Target: Chromosome partitioning protein ParB (bacterial; possibly one domain of it): MRKQYHLSPGGRAFDAWDVDRLIRLSADLPVVEVPVSSFRELDTPHWWMPGDAPLTVNDVITHMRLVRDVDPAYPVILGSDGRVMDGMHRIARAVLEERETIRAVRFPVDPEPDVRNCRPEDLPYDDRPDRPGHP
Starting design, an 87-residue minibinder: RSRLERGDAVNTKEGALEWMLFLLEQIFAPDPEEKERKLAEAEAILASGKSAEEKARELYEIMRSSSVKKVHGVYRYHFYEAYLRLQ

Predicted structure:
Amino acid sequence: MRKQYHLSPGGRAFDAWDVDRLIRLSADLPVVEVPVSSFRELDTPHWWMPGDAPLTVNDVITHMRLVRDVDPAYPVILGSDGRVMDGMHRIARAVLEERETIRAVRFPVDPEPDVRNCRPEDLPYDDRPDRPGHP
Amino acid sequence: RSRLERGDAVNTKEGALEWMLFLLEQIFAPDPEEKERKLAEAEAILASGKSAEEKARELYEIMRSSSVKKVHGVYRYHFYEAYLRLQ
Repeated sequence: MRKQYHLSPGGRAFDAWDVDRLIRLSADLPVVEVPVSSFRELDTPHWWMPGDAPLTVNDVITHMRLVRDVDPAYPVILGSDGRVMDGMHRIARAVLEERETIRAVRFPVDPEPDVRNCRPEDLPYDDRPDRPGHP
Repeated sequence: RSRLERGDAVNTKEGALEWMLFLLEQIFAPDPEEKERKLAEAEAILASGKSAEEKARELYEIMRSSSVKKVHGVYRYHFYEAYLRLQ
């Protein structure tokens, strides 16, 4: 599994959460069924942004492989405001399978970031290629 | 630049516009000549008397003009999120 971070606006740059840590911190949270239709991230630009180079078939296949290979045992991880901190490919898989709901956990209070005011380029990753278009 | 917490900066119209400017700096960073021109345009927009909504719309057009692929998509993602917040 690639090293991943959830990023959100911080002071002058980004705050970052190590997704492996988010998984551990969420392990004792109640798992609930959340309507797939409730994820606004499905209807806003997420993996591709206006101004990016035109998508190629291979770009689409990259995301299709991630959707194909999701582990359904892992619930979607939501922040205290309902934002998707991890699990966007799991949500996409649920849409393709025409599910009405998906398993999720929600932090009542967001955990402290692992890194504050970072640039994504400076975070430790594996020696694999950087992820395109996250979150 | 004064920054205490994430909510403070992005919860005001001025803070959201300044955040958008920071993100444009990152988006154009790989092309210093284009960055200089585009940031000058963005700063002129911010200095104008236009509404925050109009400023955000014009900054969005600057962001759309980028062809630079070497930048993490997270910068464009959060730029668009701030733009939507100001509409």
Every structure and outcome below is computed by a predictive model; none has been tested at the bench.

### Round 1: H72A/R76A

The first round makes the changes H72A/R76A to the starting design, which serves as the current lead. Predicted binding is weaker, so the lead stays as it is. His72 sits in the loop before the binder's helix 5, and Arg76 lies on that helix. Alanine removes a ring at one position and a positive charge at the other. The model cannot place either version on the target with confidence, so there are no contacts to explain the drop.

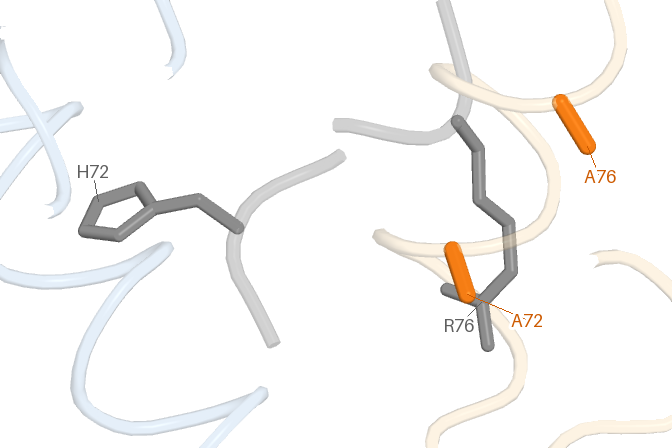
Close-up of R76A and H72A, with the old binder laid onto the new pose, old side chains gray and new ones orange; no target residue, which would be blue, is close enough to be drawn. Only one of the repeated predictions is pictured each time, with dashes for its possible hydrogen bonds; the text goes by what most predictions agree on, which may be fewer bonds.

### Round 2: R76Q/H78F

R76Q/H78F changes two positions on the binder's helix 5. The pair is inferior by the score, and the starting design remains the current lead. Glutamine keeps a polar side chain at 76 but loses arginine's charge; phenylalanine keeps a ring at 78 but loses histidine's polar nitrogens. Placement is again uncertain before and after, so the cause stays open.

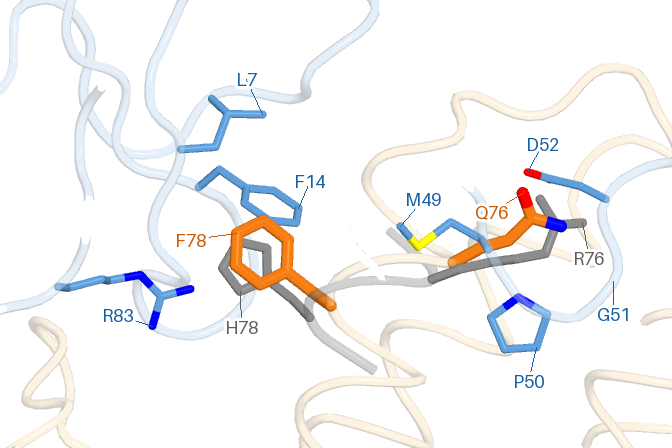
Close-up of H78F and R76Q, with the target's Leu7, Phe14, Met49, Pro50, Gly51, Asp52 and Arg83.

### Round 3: R6W

R6W is a single change on the binder's helix 1. Predicted binding is stronger, and this design becomes the current lead. The model now places the binder confidently. Trp6 lies against the target's Pro9, Gly10, Arg12 and Ala13, its side chain hydrogen-bonds to the backbone of Arg12, and its backbone pairs with that of Gly11. A likely reason is that a broad aromatic ring covers this surface better than a charged, flexible arginine.

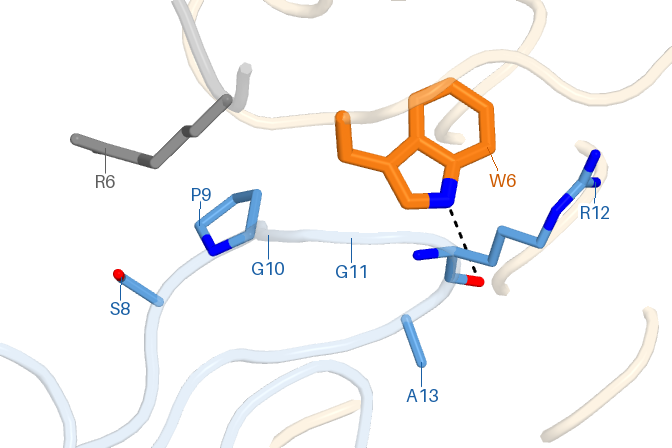
Close-up of R6W, with the target's Ser8, Pro9, Gly10, Gly11, Arg12 and Ala13.

### Round 4: W6R/Q26M/F79A

W6R/Q26M/F79A combines changes on the binder's helices 1, 2 and 5. Predicted binding is weaker, and the lead keeps Trp6, Gln26 and Phe79. In the lead, Gln26 hydrogen-bonds to the target's Arg119, while Phe79 has no lasting contact with the target. With all three changes, the confident placement disappears. W6R alone would recreate the starting design, already known to be the weaker one, so losing Trp6 probably accounts for part of the drop. What the other two add cannot be separated.

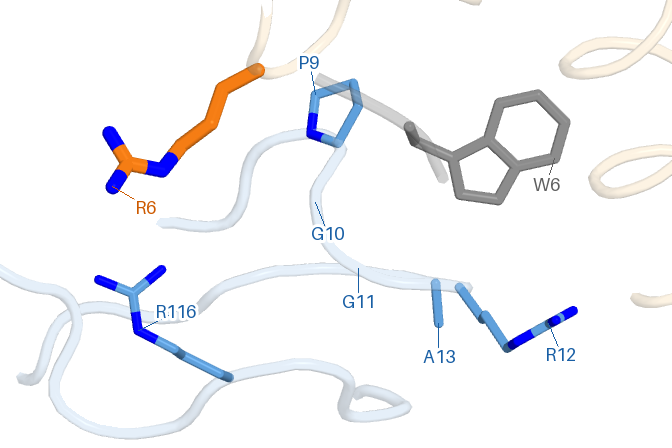
Close-up of W6R, with the variant laid onto the earlier design's pose and the target's Pro9, Gly10, Gly11, Arg12, Ala13 and Arg116.

### Round 5: F22M/Y60D/R76T

F22M/Y60D/R76T touches the binder's helices 2, 4 and 5. Predicted binding is much weaker, and the lead is unchanged. There, Phe22 packs against the target's Ala13, Tyr60 against Pro50, and Arg76 against Met49 and Gly51 while forming a salt bridge with Asp52. None of these contacts can be read confidently in the variant. Threonine carries no charge to pair with Asp52, which may contribute, but the three changes are not tested apart.

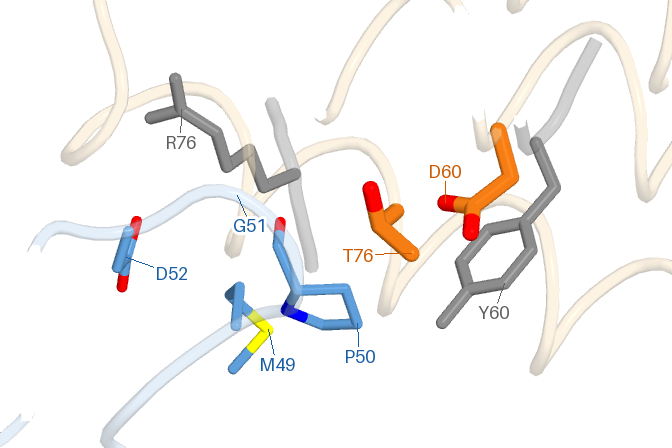
Close-up of R76T and Y60D, with the variant laid onto the earlier design's pose and the target's Met49, Pro50, Gly51 and Asp52.

### Round 6: W6R/R76A

W6R/R76A changes the binder's helices 1 and 5 together. The result is far inferior by the score, and the lead stands. The pair gives up Trp6's contacts around the target's Pro9 to Ala13, along with Arg76's salt bridge to Asp52, and the pose is no longer confident. Losing both anchors plausibly explains the size of the drop, though their shares are unknown.

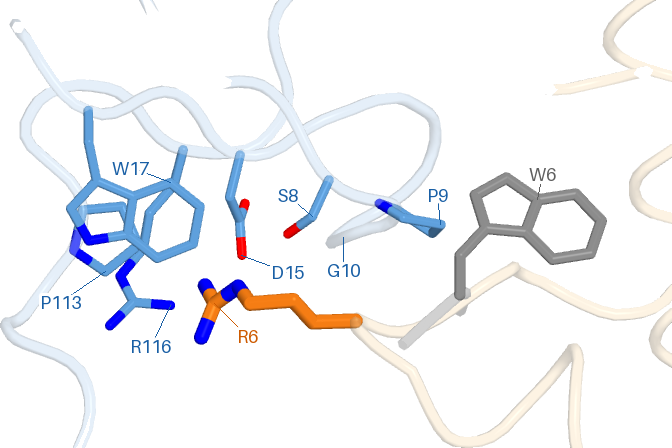
Close-up of W6R, with the variant laid onto the earlier design's pose and the target's Ser8, Pro9, Gly10, Asp15, Trp17, Pro113 and Arg116.

### Round 7: W6Q/R76H

W6Q/R76H tries different side chains at the same two binder positions. Predicted binding is again much weaker, so neither change is carried forward. Glutamine can form hydrogen bonds but has no aromatic ring to spread over the target's Pro9 and Ala13. Histidine is shorter than arginine and less reliably charged opposite Asp52. Either loss could matter; with no confident pose, the round cannot say which weighs more.

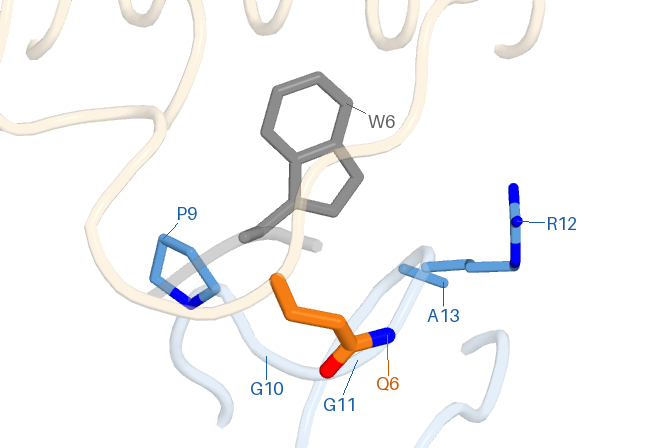
Close-up of W6Q, with the variant laid onto the earlier design's pose and the target's Pro9, Gly10, Gly11, Arg12 and Ala13.

### Round 8: R76K/H78W

R76K/H78W returns to the binder's helix 5. Predicted binding is stronger, and both changes enter the current lead. Lys76 keeps the salt bridge to the target's Asp52 and the packing on Met49, giving up only the contact with Gly51. His78 packs on Phe14; Trp78 also reaches Leu7, Ser8, Pro9 and Arg83, and its side chain still hydrogen-bonds to the backbone of Leu7. Nearby, the binder's Tyr77 gains a hydrogen bond to Arg83, and Glu81 a salt bridge to it. The larger aromatic surface is a reasonable explanation, but the two changes arrive together.

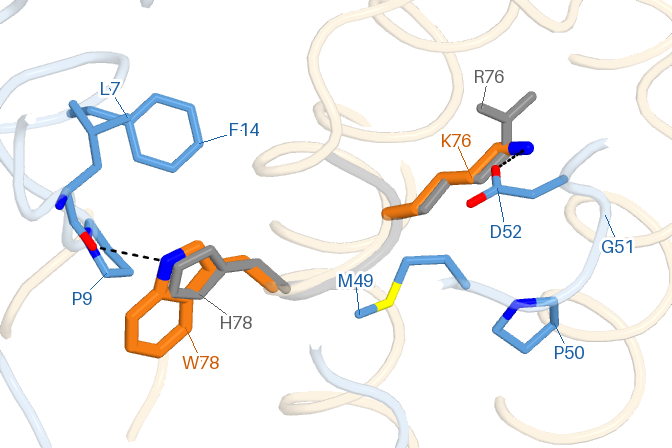
Close-up of H78W and R76K, with the target's Leu7, Pro9, Phe14, Met49, Pro50, Gly51 and Asp52.

### Round 9: R1M/K76A

R1M/K76A changes the binder's first residue and its helix 5 lysine. Predicted binding is much weaker, and the lead keeps Arg1 and Lys76. Ala76 still packs on the target's Met49 but, being uncharged, cannot form the salt bridge to Asp52. Met1 gains a backbone hydrogen bond to Arg40. The whole pose also shifts: Trp6 loses its hydrogen bonds to Gly11 and Arg12, and the binder's Glu5 comes near the target's Asp81, which has the same charge. The missing salt bridge is a likely contributor, not a proven sole cause.

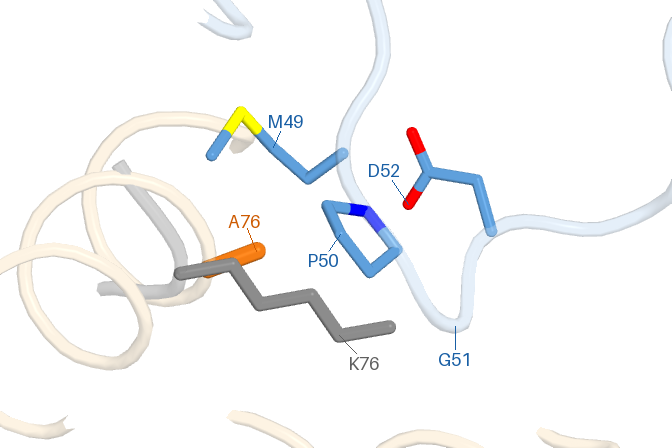
Close-up of K76A, with the target's Met49, Pro50, Gly51 and Asp52.

### Round 10: R64Y/Y77I

R64Y/Y77I alters one residue on the binder's helix 4 and one on helix 5. The pair is far inferior by the score, and the lead is retained. Position 64 packs on the target's Pro50 either way. At 77, tyrosine packs on His46 and Met49 and hydrogen-bonds to Arg83; isoleucine keeps only the His46 contact. Isoleucine has no polar group with which to replace that hydrogen bond, so Y77I is the more likely source of the loss, though not an isolated one.

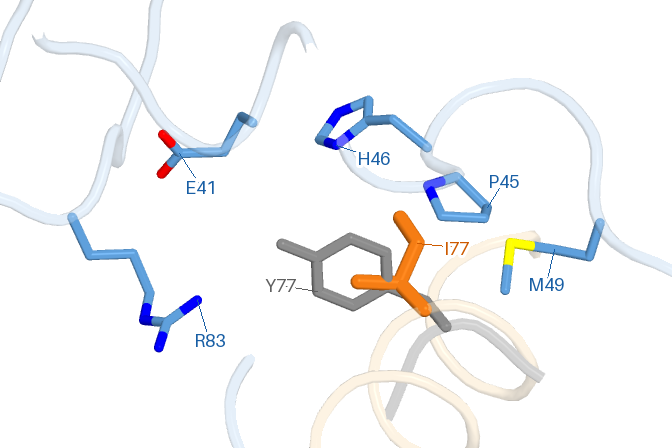
Close-up of Y77I, with the target's Glu41, Pro45, His46, Met49 and Arg83.

### Round 11: R3E/W19F/Y80K

R3E/W19F/Y80K spans the binder's N-terminal loop, helix 2 and helix 5. Predicted binding is stronger, and all three changes join the current lead. Glu3 now makes light contact with the target's Arg12, where Arg3 had no steady partner. Phe19 keeps tryptophan's packing on Pro9 and Phe14. Lys80 still packs on Pro45, adds Met49, and gains a side-chain hydrogen bond to the backbone of Pro45. The clearest gains are at 80, but the credit belongs to the set.

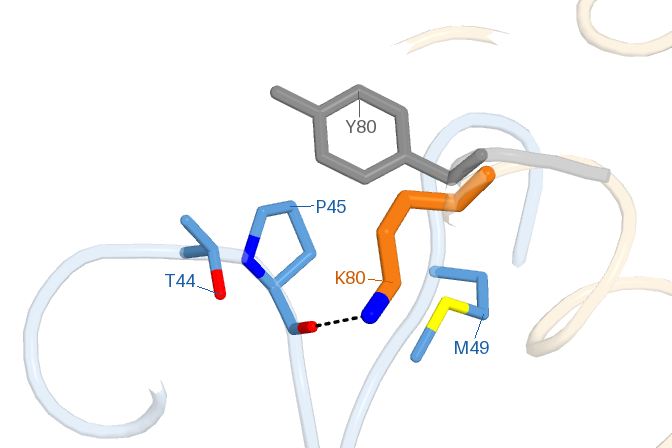
Close-up of Y80K, with the target's Thr44, Pro45 and Met49.

### Round 12: I62V

I62V trims one carbon from a side chain on the binder's helix 4. Predicted binding is about the same, and the lead keeps Ile62. Neither residue has a steady contact with the target, and both are hydrophobic, which fits the lack of effect.

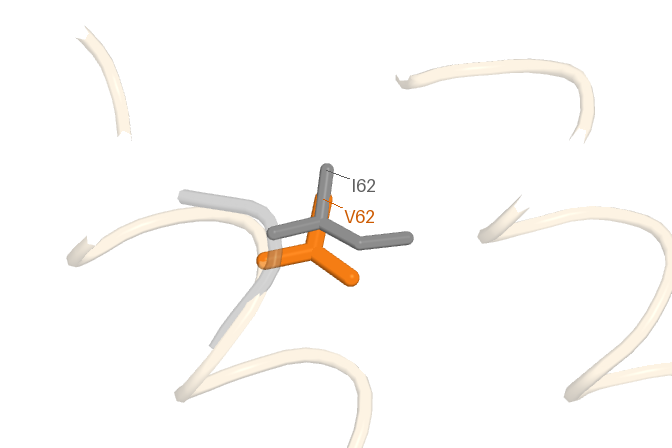
Close-up of I62V, with no target residue close enough to be drawn.

### Round 13: H72Y/W78N

H72Y/W78N changes the loop before the binder's helix 5 and the helix itself. Predicted binding is much weaker, and the lead holds. His72 had packed on the target's Pro120, and Trp78 on Leu7, Ser8, Pro9 and Phe14. The variant has no trustworthy placement. Small, polar asparagine cannot replace tryptophan's hydrophobic surface, a probable factor, but the part played by H72Y is unknown.

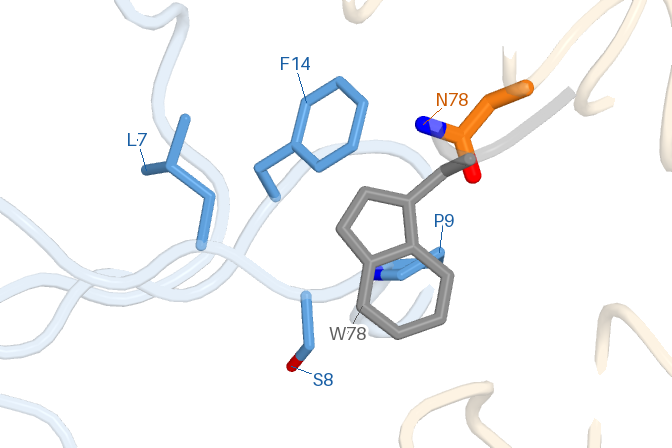
Close-up of W78N, with the target's Leu7, Ser8, Pro9 and Phe14.

### Round 14: E3Q/F22N/Y77S

E3Q/F22N/Y77S places uncharged polar residues at three binder positions. The design is far inferior by the score, and none of the changes is kept. The lead's Phe22 packs on the target's Ala13, and its Tyr77 on His46 and Met49; Glu3 only grazes Arg12. Confidence in the pose is lost. Removing two aromatic rings is the likeliest reason, without showing which matters more.

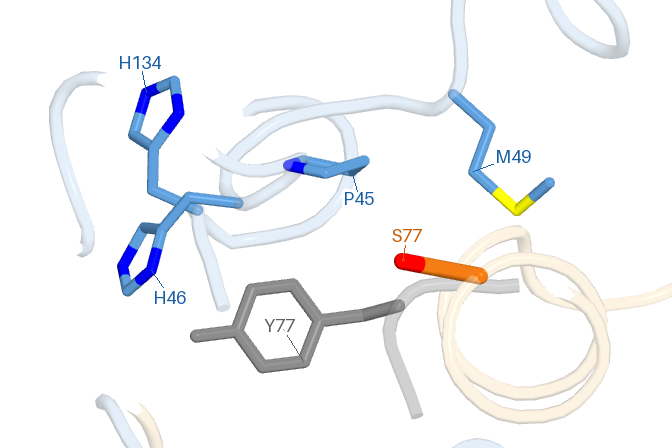
Close-up of Y77S, with the target's Pro45, His46, Met49 and His134.

### Round 15: L23I/K76P/Y77M

L23I/K76P/Y77M changes one residue on the binder's helix 2 and two neighbors on helix 5. Predicted binding is much weaker, so the lead does not move. Pro76 still packs on the target's Met49 but loses the salt bridge to Asp52. Met77 touches Pro45, His46 and Met49 only lightly, and Ile23 loosens its hold on Phe14. Elsewhere, the binder's Arg64 lets go of Pro50, and Lys80 loses its hydrogen bond to Pro45. Proline fits poorly within a helix, which may explain some of this spread, but the changes are not separated.

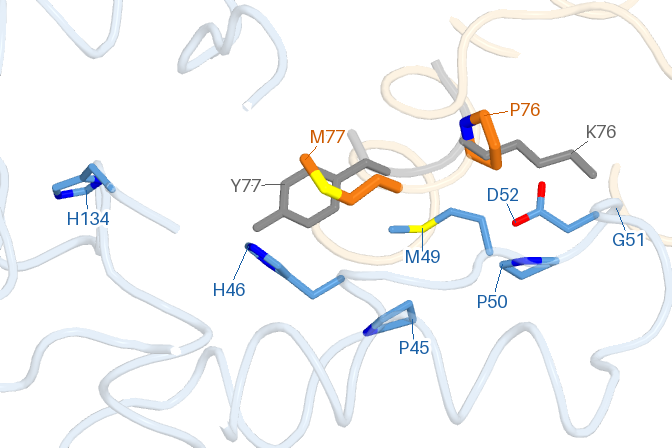
Close-up of Y77M and K76P, with the target's Pro45, His46, Met49, Pro50, Gly51, Asp52 and His134.

### Round 16: V10L/F22Y

V10L/F22Y alters the binder's helices 1 and 2. Predicted binding is much stronger, and this design becomes the current lead. Position 10 has no steady contact with the target before or after. Phe22 packs on Ala13, whereas Tyr22 lightly touches Arg12, Ala13 and Phe14. The backbone of the binder's Leu4 gains a hydrogen bond to Arg12, while Trp78 loses its contact with Leu7. These modest shifts do not explain so large a gain, and the two changes cannot be told apart.

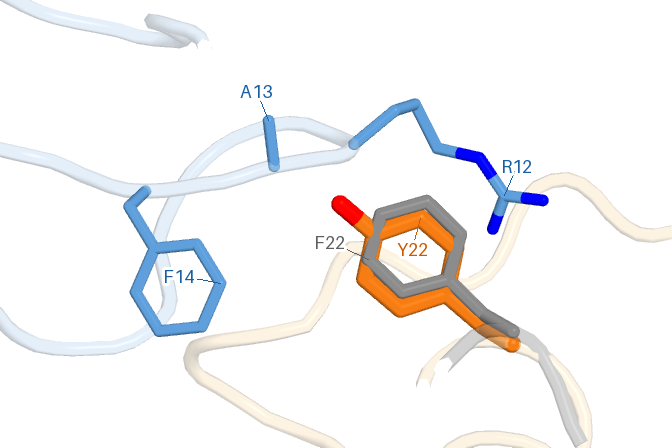
Close-up of F22Y, with the target's Arg12, Ala13 and Phe14.

### Round 17: L4H

L4H is a lone change in the binder's N-terminal loop. Predicted binding is weaker, and Leu4 stays in the lead. Leu4's backbone hydrogen bond to the target's Arg12 gives way to light touches from His4 on Gly11 and Arg12. Losing that bond is the probable reason.

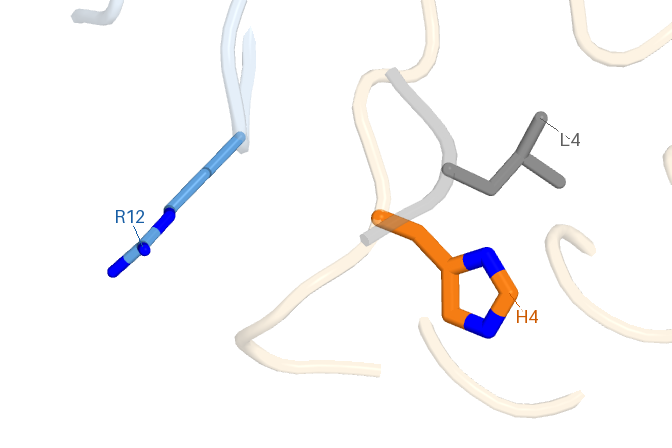
Close-up of L4H, with the target's Arg12.

### Round 18: E3D

E3D shortens an acidic side chain in the same binder loop. Predicted binding is essentially unchanged, and the lead keeps Glu3. Both residues carry a negative charge and make only slight contact with the target's positively charged Arg12, consistent with the even result.

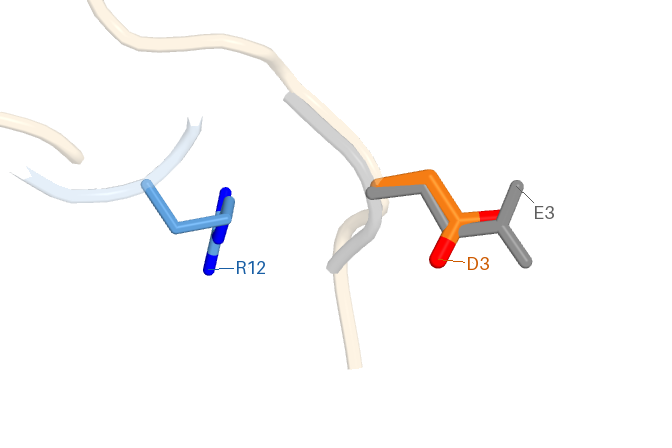
Close-up of E3D, with the target's Arg12.

### Round 19: V74T/E81D

V74T/E81D makes two subtle changes on the binder's helix 5. The pair is inferior by the score, and the lead keeps Val74 and Glu81. Thr74 still packs on the target's Leu7, Phe14 and Pro120, Asp81 still forms the salt bridge with Arg83, and Trp78 even regains Leu7. The contacts therefore do not explain the drop. Threonine's polar hydroxyl among largely hydrophobic neighbors is one possibility.

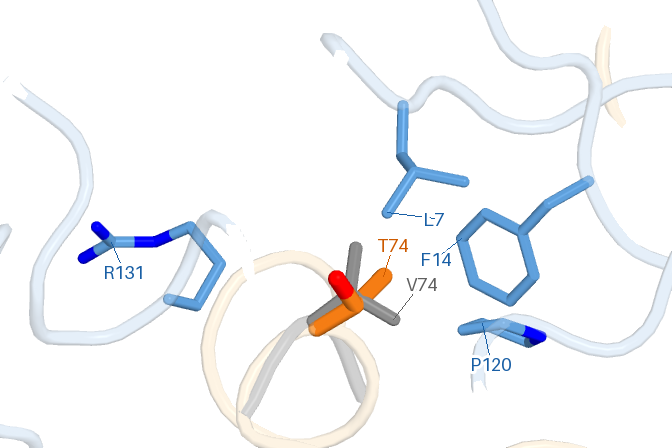
Close-up of V74T, with the target's Leu7, Phe14, Pro120 and Arg131.

### The overall best

The best design is the lead set in round 16. Its predicted binding is much stronger than the starting design's, and its modelled interface is confident.

Final design: RSELEWGDALNTKEGALEFMLYLLEQIFAPDPEEKERKLAEAEAILASGKSAEEKARELYEIMRSSSVKKVHGVYKYWFKEAYLRLQ

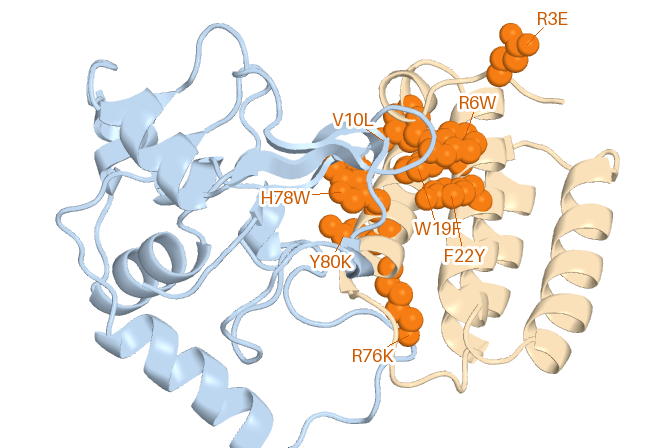
The whole final complex, with the target in pale blue, the binder in pale orange, and the side chains that differ from the start as orange spheres.

### What this target wants from a binder

The predictions favor two aromatic anchors along the target's Leu7 to Phe14 stretch. Trp6 has the firmest support: changing arginine to tryptophan there helped on its own. Trp78 complements it, though it arrived alongside R76K, and phenylalanine and asparagine at 78 appeared only in weaker combinations.

Position 76 favors a long, positively charged side chain facing Asp52. Arginine and lysine both make that salt bridge; alanine, glutamine, threonine, histidine and proline all fared worse, always with other changes present. Next to it, Tyr77 suits His46 and Met49 better than isoleucine, serine or methionine appeared to, with the same caution. Lys80, near Pro45 and Met49, came in with a successful set.

At the edges, keep Leu4, whose backbone bonds to Arg12, and an acidic residue at 3, where glutamate and aspartate perform alike. A hydrophobic residue at 74 and glutamate at 81 look sensible, but their evidence is shared. Tyr22 belongs to the most helpful pair, for reasons the contacts leave unclear.

What to avoid, as the predictions have it, is removing the charge facing Asp52 or putting small or polar residues where aromatic rings cover the surface. Positions without target contact, such as 62, can tolerate a conservative swap.